Student: What surface does this nanobody cover on its target, an autotransporter domain-containing protein from Neisseria meningitidis?

The target is: MGYEKYKDTEVGEKTTINVEREAFYTKAHADLTSDLGSGWYLNPWAEVKVDLNAKLKQNATVSGASSNINAKTRGWGVGVGANIGKQITDTVGIEAGPFYKHRHFKASGDFVLDGENTRVDPTKINEYGVRVGVKF

The starting nanobody is: QVQLQESGGGLVQAGGSLRLSCAASGSGFAILFAGWYRQAPGKQRELVAHSINRDNTDYADSVKGRFTISRDNAKNTVYLQMNSLKPEDTAVYYCNANVIYLDGSPKSYWGQGTQVTVSS

Predicted starting complex, target first:
Amino acid sequence: MGYEKYKDTEVGEKTTINVEREAFYTKAHADLTSDLGSGWYLNPWAEVKVDLNAKLKQNATVSGASSNINAKTRGWGVGVGANIGKQITDTVGIEAGPFYKHRHFKASGDFVLDGENTRVDPTKINEYGVRVGVKF
Amino acid sequence: QVQLQESGGGLVQAGGSLRLSCAASGSGFAILFAGWYRQAPGKQRELVAHSINRDNTDYADSVKGRFTISRDNAKNTVYLQMNSLKPEDTAVYYCNANVIYLDGSPKSYWGQGTQVTVSS
Repeated sequence: MGYEKYKDTEVGEKTTINVEREAFYTKAHADLTSDLGSGWYLNPWAEVKVDLNAKLKQNATVSGASSNINAKTRGWGVGVGANIGKQITDTVGIEAGPFYKHRHFKASGDFVLDGENTRVDPTKINEYGVRVGVKF
Repeated sequence: QVQLQESGGGLVQAGGSLRLSCAASGSGFAILFAGWYRQAPGKQRELVAHSINRDNTDYADSVKGRFTISRDNAKNTVYLQMNSLKPEDTAVYYCNANVIYLDGSPKSYWGQGTQVTVSS
């Protein structure tokens, strides 16, 4: 069982937006580490993640007035990637590599926006990029 | 992905009216707040109007009393009613919106712009 919290702030002309997503989840992760010699290694991986409970809070402030929303954002996702790394010590390495993730979010519950009930329909999100990290 | 499409611009005589629309297309989002900006040739882009909700709107001093921002959340559409237009209102008008995504990423979008020309 895992926990994650994400925060972000976007600032514009006379506007500020704060976003916070908080989730409790379960995750299965598999990887292999292949020795390439001279301290180099290759580390392909895959994972599956399922949210058990997740919520989104978003606050926007415009010239001193504010709007707040709270919504449920449960979903699931899969991710794949591969790291190339270099052992720095017997137990510590530095690595980087591409990744691809697919997330599926269920429809949100009802929440109030601008005095009206609203909801967000189911969503699929694809993400790809490069990560850098330290391996123990 | 959300796309914003402005419409309703054009050529109008001074004292006339135009209604701009900004339709947001896509799935998996809701509009949190929206605004209109404009940019005349050789000038900096300026805020025209913001709306966070029906009771919280803000207007540039130059358009107060003449322009009204509104929105229809069911249609994901934002409007700018422009009355008593002056030649000084000539500009490209841009829609800006902040949306809610379920993954928690904050996202702001801009339209491509629509030309408003007010002749004397």

Tutor: Mostly strands, with adjoining loops. CDR1 and CDR2 lie around target Ala60 and Val62, while CDR3 reaches target Ile17, Ile69, Phe105 and Val120. All structures and outcomes here are computed, not measured. Numbering runs sequentially along each chain, without an antibody scheme.

Student: What does Leu102Arg/Asp103Ser in CDR3 do?

Tutor: It makes a poorer predicted binder. Leu102 rests against target Thr73, Phe105, Ser108 and Val120, and Asp103 against target Phe105 and Ile125. The mutant cannot be placed reliably, so its contacts are unknown.

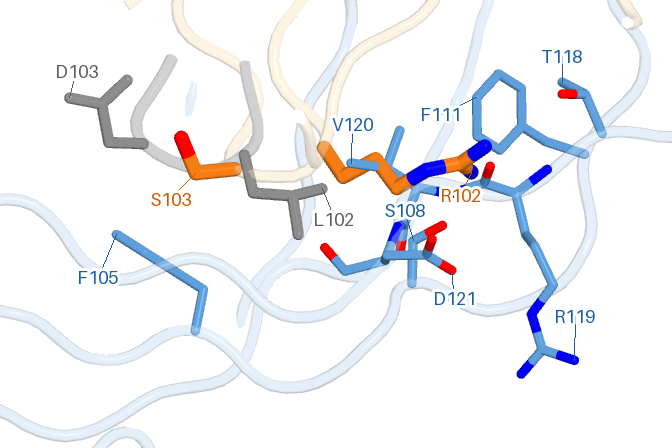
Leu102Arg/Asp103Ser overlaid on the earlier pose near target Phe105 and Val120, with old side chains gray, new ones orange and target residues blue. Only one of the repeated predictions is pictured each time, with dashes for its possible hydrogen bonds; only those that persist from model to model count as bonds in the text.

Student: And Phe29His/Ile100Val, in CDR1 and CDR3?

Tutor: Predicted binding is about the same, so the baseline stays. Binder position 29 only grazes the target either way. Valine keeps isoleucine's contact with target Ile69 and adds Val120, suggesting that a smaller aliphatic group also fits.

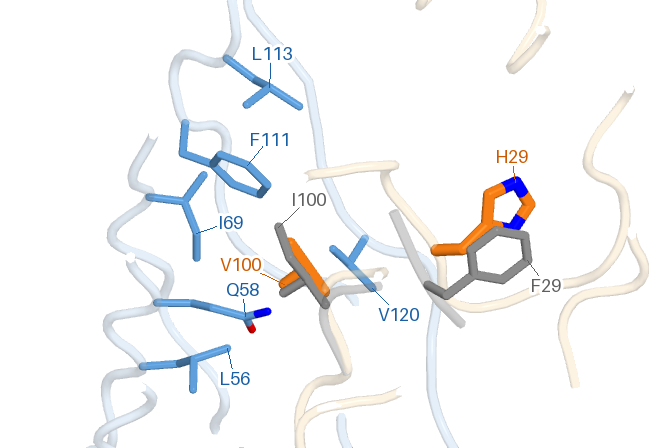
Phe29His/Ile100Val with target Ile69, Phe111 and Val120.

Student: What about Ile100Tyr?

Tutor: This is a poorer predicted binder, with no dependable pose. Isoleucine sits against target Ile69, where a large aromatic ring may not fit.

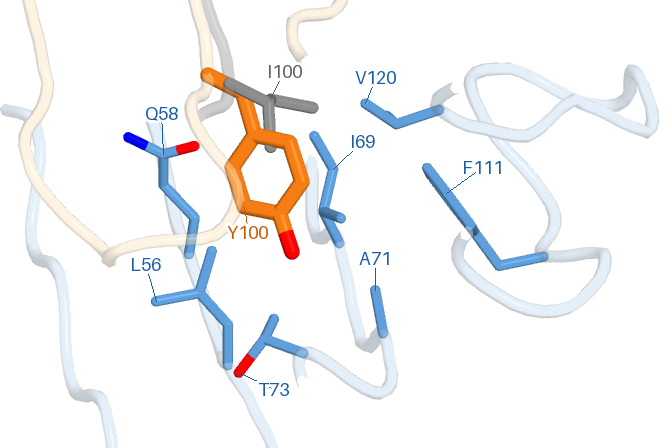
Ile100Tyr with target Leu56, Ile69 and Phe111.

Student: How does Phe29Val/Ile100Lys fare?

Tutor: It too is a poorer predicted binder, and its placement is uncertain. A charge beside hydrophobic target Ile69 could be costly, but the swaps are not separated.

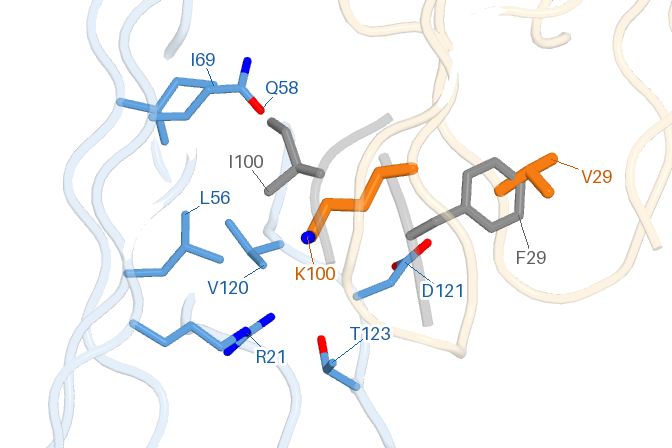
Phe29Val/Ile100Lys with target Leu56, Ile69 and Val120.

Student: And Pro106Glu, further along CDR3?

Tutor: The result is a poorer predicted binder. Proline lies against target Asp8 and Val19, whereas the mutant has no trustworthy pose. Glutamate may repel that aspartate, or the loop may need proline's rigidity.

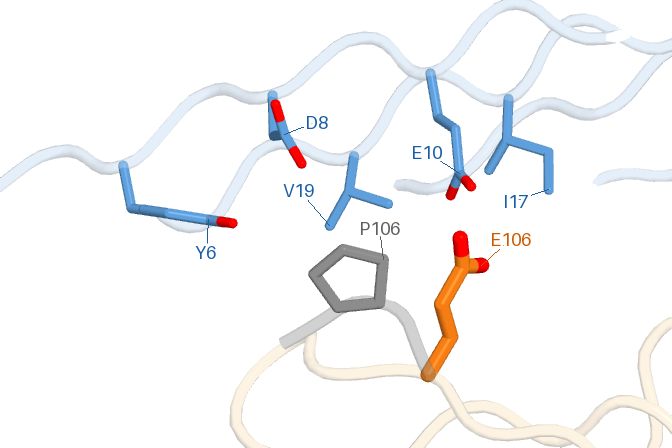
Pro106Glu with target Asp8, Glu10 and Val19.

Student: What does Leu102Arg do alone?

Tutor: It gives a poorer predicted binder even with Asp103 intact, again without a settled pose. A long, charged side chain probably suits target Phe105 and Val120 less well than leucine does.

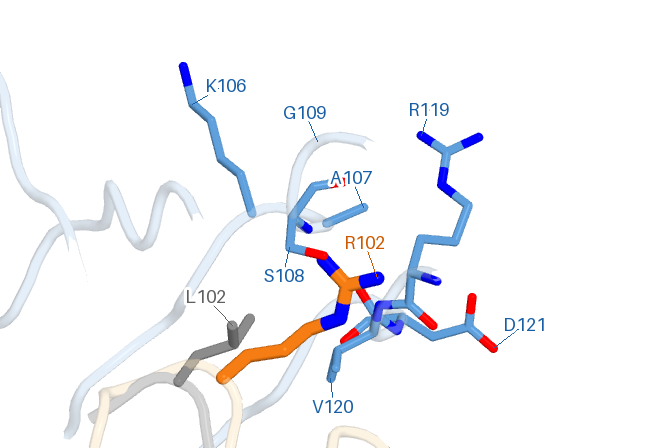
Leu102Arg overlaid on the earlier pose near target Ser108, Arg119 and Val120.

Student: What about Leu32Gln in CDR1?

Tutor: That is a better predicted binder and becomes the baseline. Leucine simply leans on target Gln58 and Ala60. Glutamine hydrogen-bonds to the side chains and backbones of target Gln58 and Ser67. Its amide both donates and accepts, which likely suits this polar spot and outweighs a lost hydrogen bond between binder Asp58 and target Ser63.

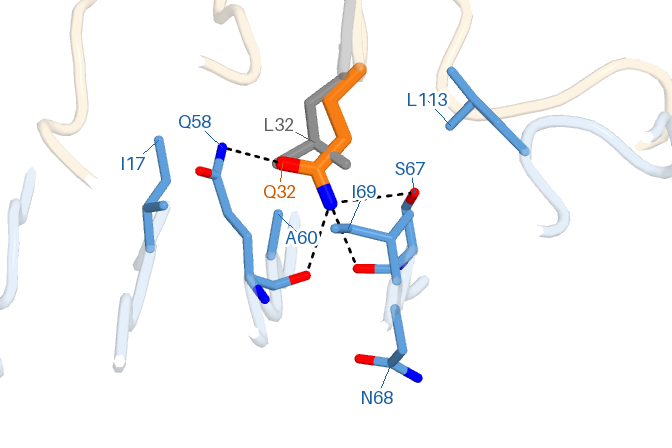
Leu32Gln with target Gln58, Ala60 and Ser67.

Student: And Arg54Ala/Ile100Asn/Tyr101Asp/Gly104Tyr, across CDR2 and CDR3?

Tutor: A far poorer predicted binder results, with no reliable placement. In the baseline, Arg54 makes a backbone hydrogen bond to target Asp114, Ile100 meets target Ile69 and Leu113, and Tyr101 and Gly104 only brush the surface. Polarity at 100 or bulk at 104 could hurt, but no single swap can be blamed.

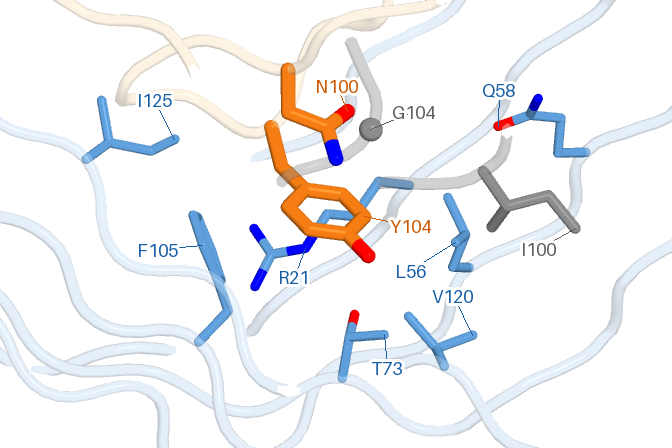
Ile100Asn/Gly104Tyr with target Arg21, Leu56 and Gln58.

Student: How about Val99Leu/Tyr101Phe/Asp103Tyr/Ser105Arg, all in CDR3?

Tutor: Together they make a better predicted binder, and all carry forward. Leu99 keeps valine's backbone hydrogen bond to target Gln58, Phe101 gains one to target Arg21, and Tyr103 covers target Phe105 and Ile125, as aspartate does. Where serine has no lasting contact, Arg105 forms salt bridges with target Asp8 and Glu10. Charge pairing and a ring against hydrophobic neighbours may both help, though the credit belongs to the set.

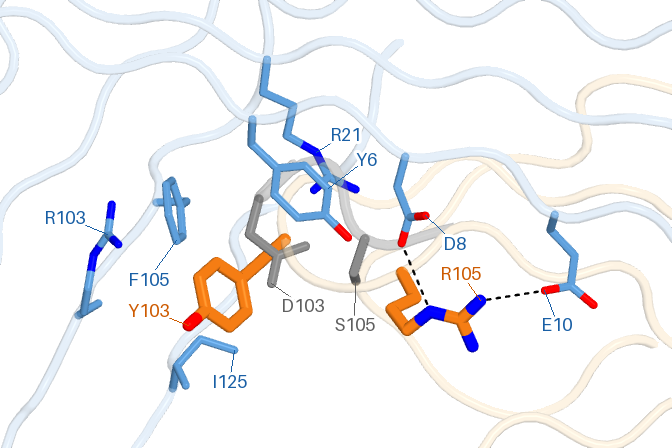
Asp103Tyr/Ser105Arg with target Asp8, Glu10, Phe105 and Ile125.

Student: What comes of Phe33Gly/Ser108Asn, in CDR1 and CDR3?

Tutor: The baseline moves to this mutant, a better predicted binder. Glycine gives up the ring's contacts with target Thr15 and Val62, while asparagine settles against target Thr15, which serine only skims. Binder Ile52 also gains target Ala60. These contacts do not clearly explain the improvement.

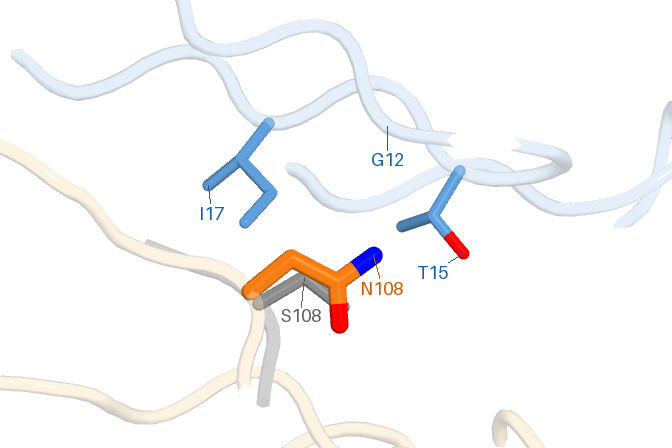
Ser108Asn with target Gly12, Thr15 and Ile17.

Student: And Asn98Leu in CDR3?

Tutor: It yields a better predicted binder and is kept. Asparagine touches target Ile17, whereas leucine spans target Thr15, Ile17, Ala60 and Val62. Binder Phe33 covers that same largely nonpolar patch in the starting design, so leucine may be filling space the ring leaves behind.

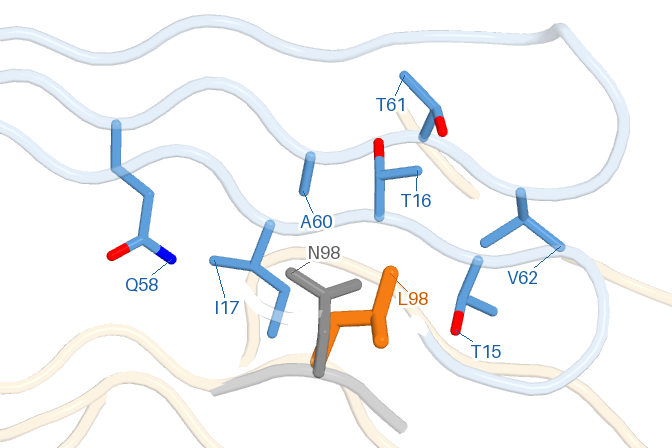
Asn98Leu with target Thr15, Ile17, Ala60 and Val62.

Student: What does Gly104Ser do in that loop?

Tutor: It makes a far poorer predicted binder. Glycine's backbone hydrogen-bonds to target Arg21, and the mutant finds no convincing pose. There may be no room for a side chain, or the turn may need backbone angles that favor glycine.

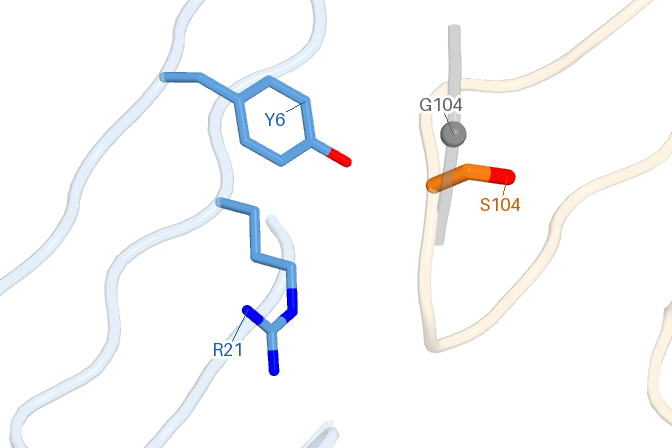
Gly104Ser with target Tyr6 and Arg21.

Student: What about Asn56Leu in CDR2?

Tutor: Predicted binding is essentially unchanged, and the swap is not kept. Asparagine skims target Ala65 and Ser66, and leucine only the latter, so this position seems peripheral.

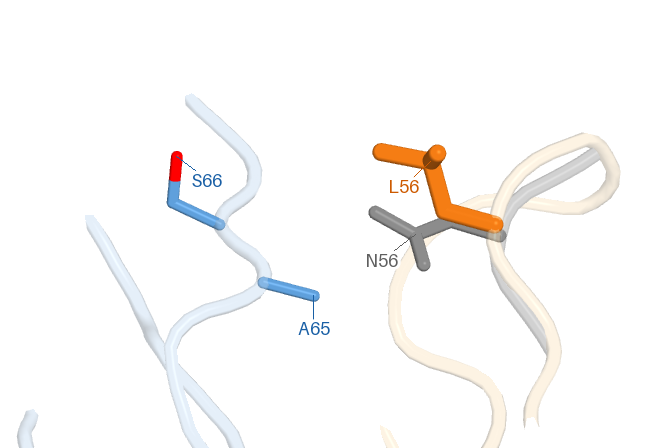
Asn56Leu with target Ala65 and Ser66.

Student: And Ile31Val in CDR1?

Tutor: It is a comparable predicted binder, so the baseline stands. Either side chain just brushes target Leu113, which probably leaves little to lose by trimming a carbon.

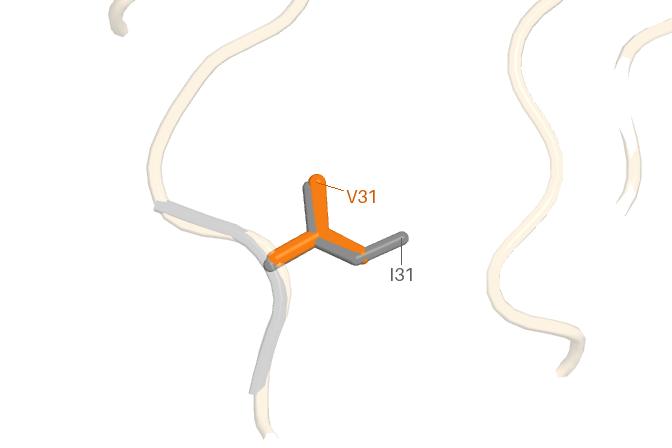
Ile31Val, with no target residue near enough to draw.

Student: How does Leu102Tyr in CDR3 fare?

Tutor: This mutant is a far poorer predicted binder. Tyrosine keeps leucine's backbone hydrogen bond to target Arg21 and its contacts with target Phe105 and Val120. It also reaches target Thr73, Ser108 and Thr123, and hydrogen-bonds to the target backbone at Lys106 and Ser108. However, binder Leu98 loses target Val62, and binder Tyr103 loses target Phe105. The ring may displace its neighbours, though the contacts hardly explain so large a drop.

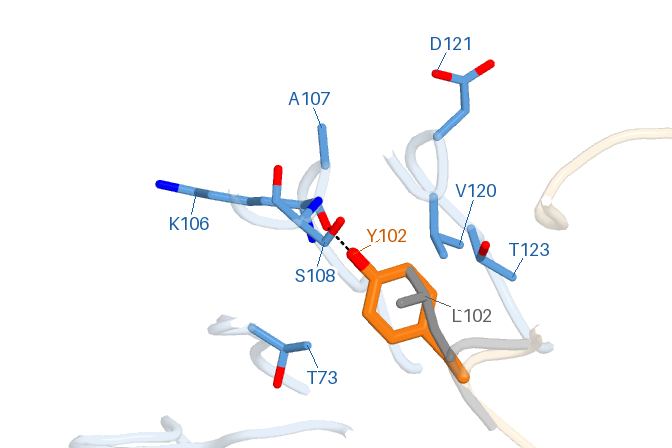
Leu102Tyr with target Thr73, Lys106, Ser108 and Val120.

Student: Which design comes out best overall?

Tutor: The one carrying Leu32Gln/Phe33Gly/Asn98Leu/Val99Leu/Tyr101Phe/Asp103Tyr/Ser105Arg/Ser108Asn. It is a far better predicted binder than the start, with a confidently modelled interface.

Its sequence is: QVQLQESGGGLVQAGGSLRLSCAASGSGFAIQGAGWYRQAPGKQRELVAHSINRDNTDYADSVKGRFTISRDNAKNTVYLQMNSLKPEDTAVYYCNALLIFLYGRPKNYWGQGTQVTVSS

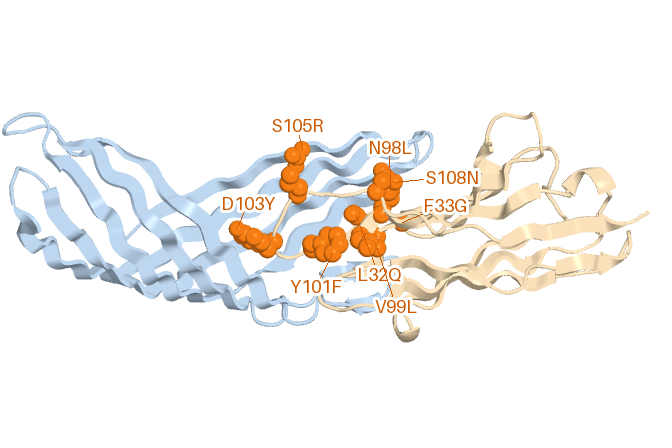
The whole final complex, with the target pale blue, the binder pale orange and side chains that differ from the start as orange spheres.

Student: So what does this target want from a binder?

Tutor: The predictions favor an interface carried largely by CDR3, with aliphatic side chains on the nonpolar patches: Leu98 over target Ile17 and Val62, isoleucine or valine at 100 against target Ile69, and Leu102 against target Phe105 and Val120. They also favor keeping Pro106 against target Val19, and Gly104, whose backbone joins those of binder 101 and 102 in bonding to target Arg21.

In CDR1, they favor an amide, Gln32, facing target Gln58 and Ser67. Aromatic Tyr103 on target Phe105, positive Arg105 by target Asp8, and the binder's Gly33 and Asn108 have support only within combined swaps. Binder positions 31 and 56 appear to matter little.

The predictions argue against tyrosine at binder 100 or 102, arginine at 102, glutamate at 106, even a small side chain at 104 and, less certainly, lysine or asparagine at 100. Extra contacts alone do not ensure a better predicted binder.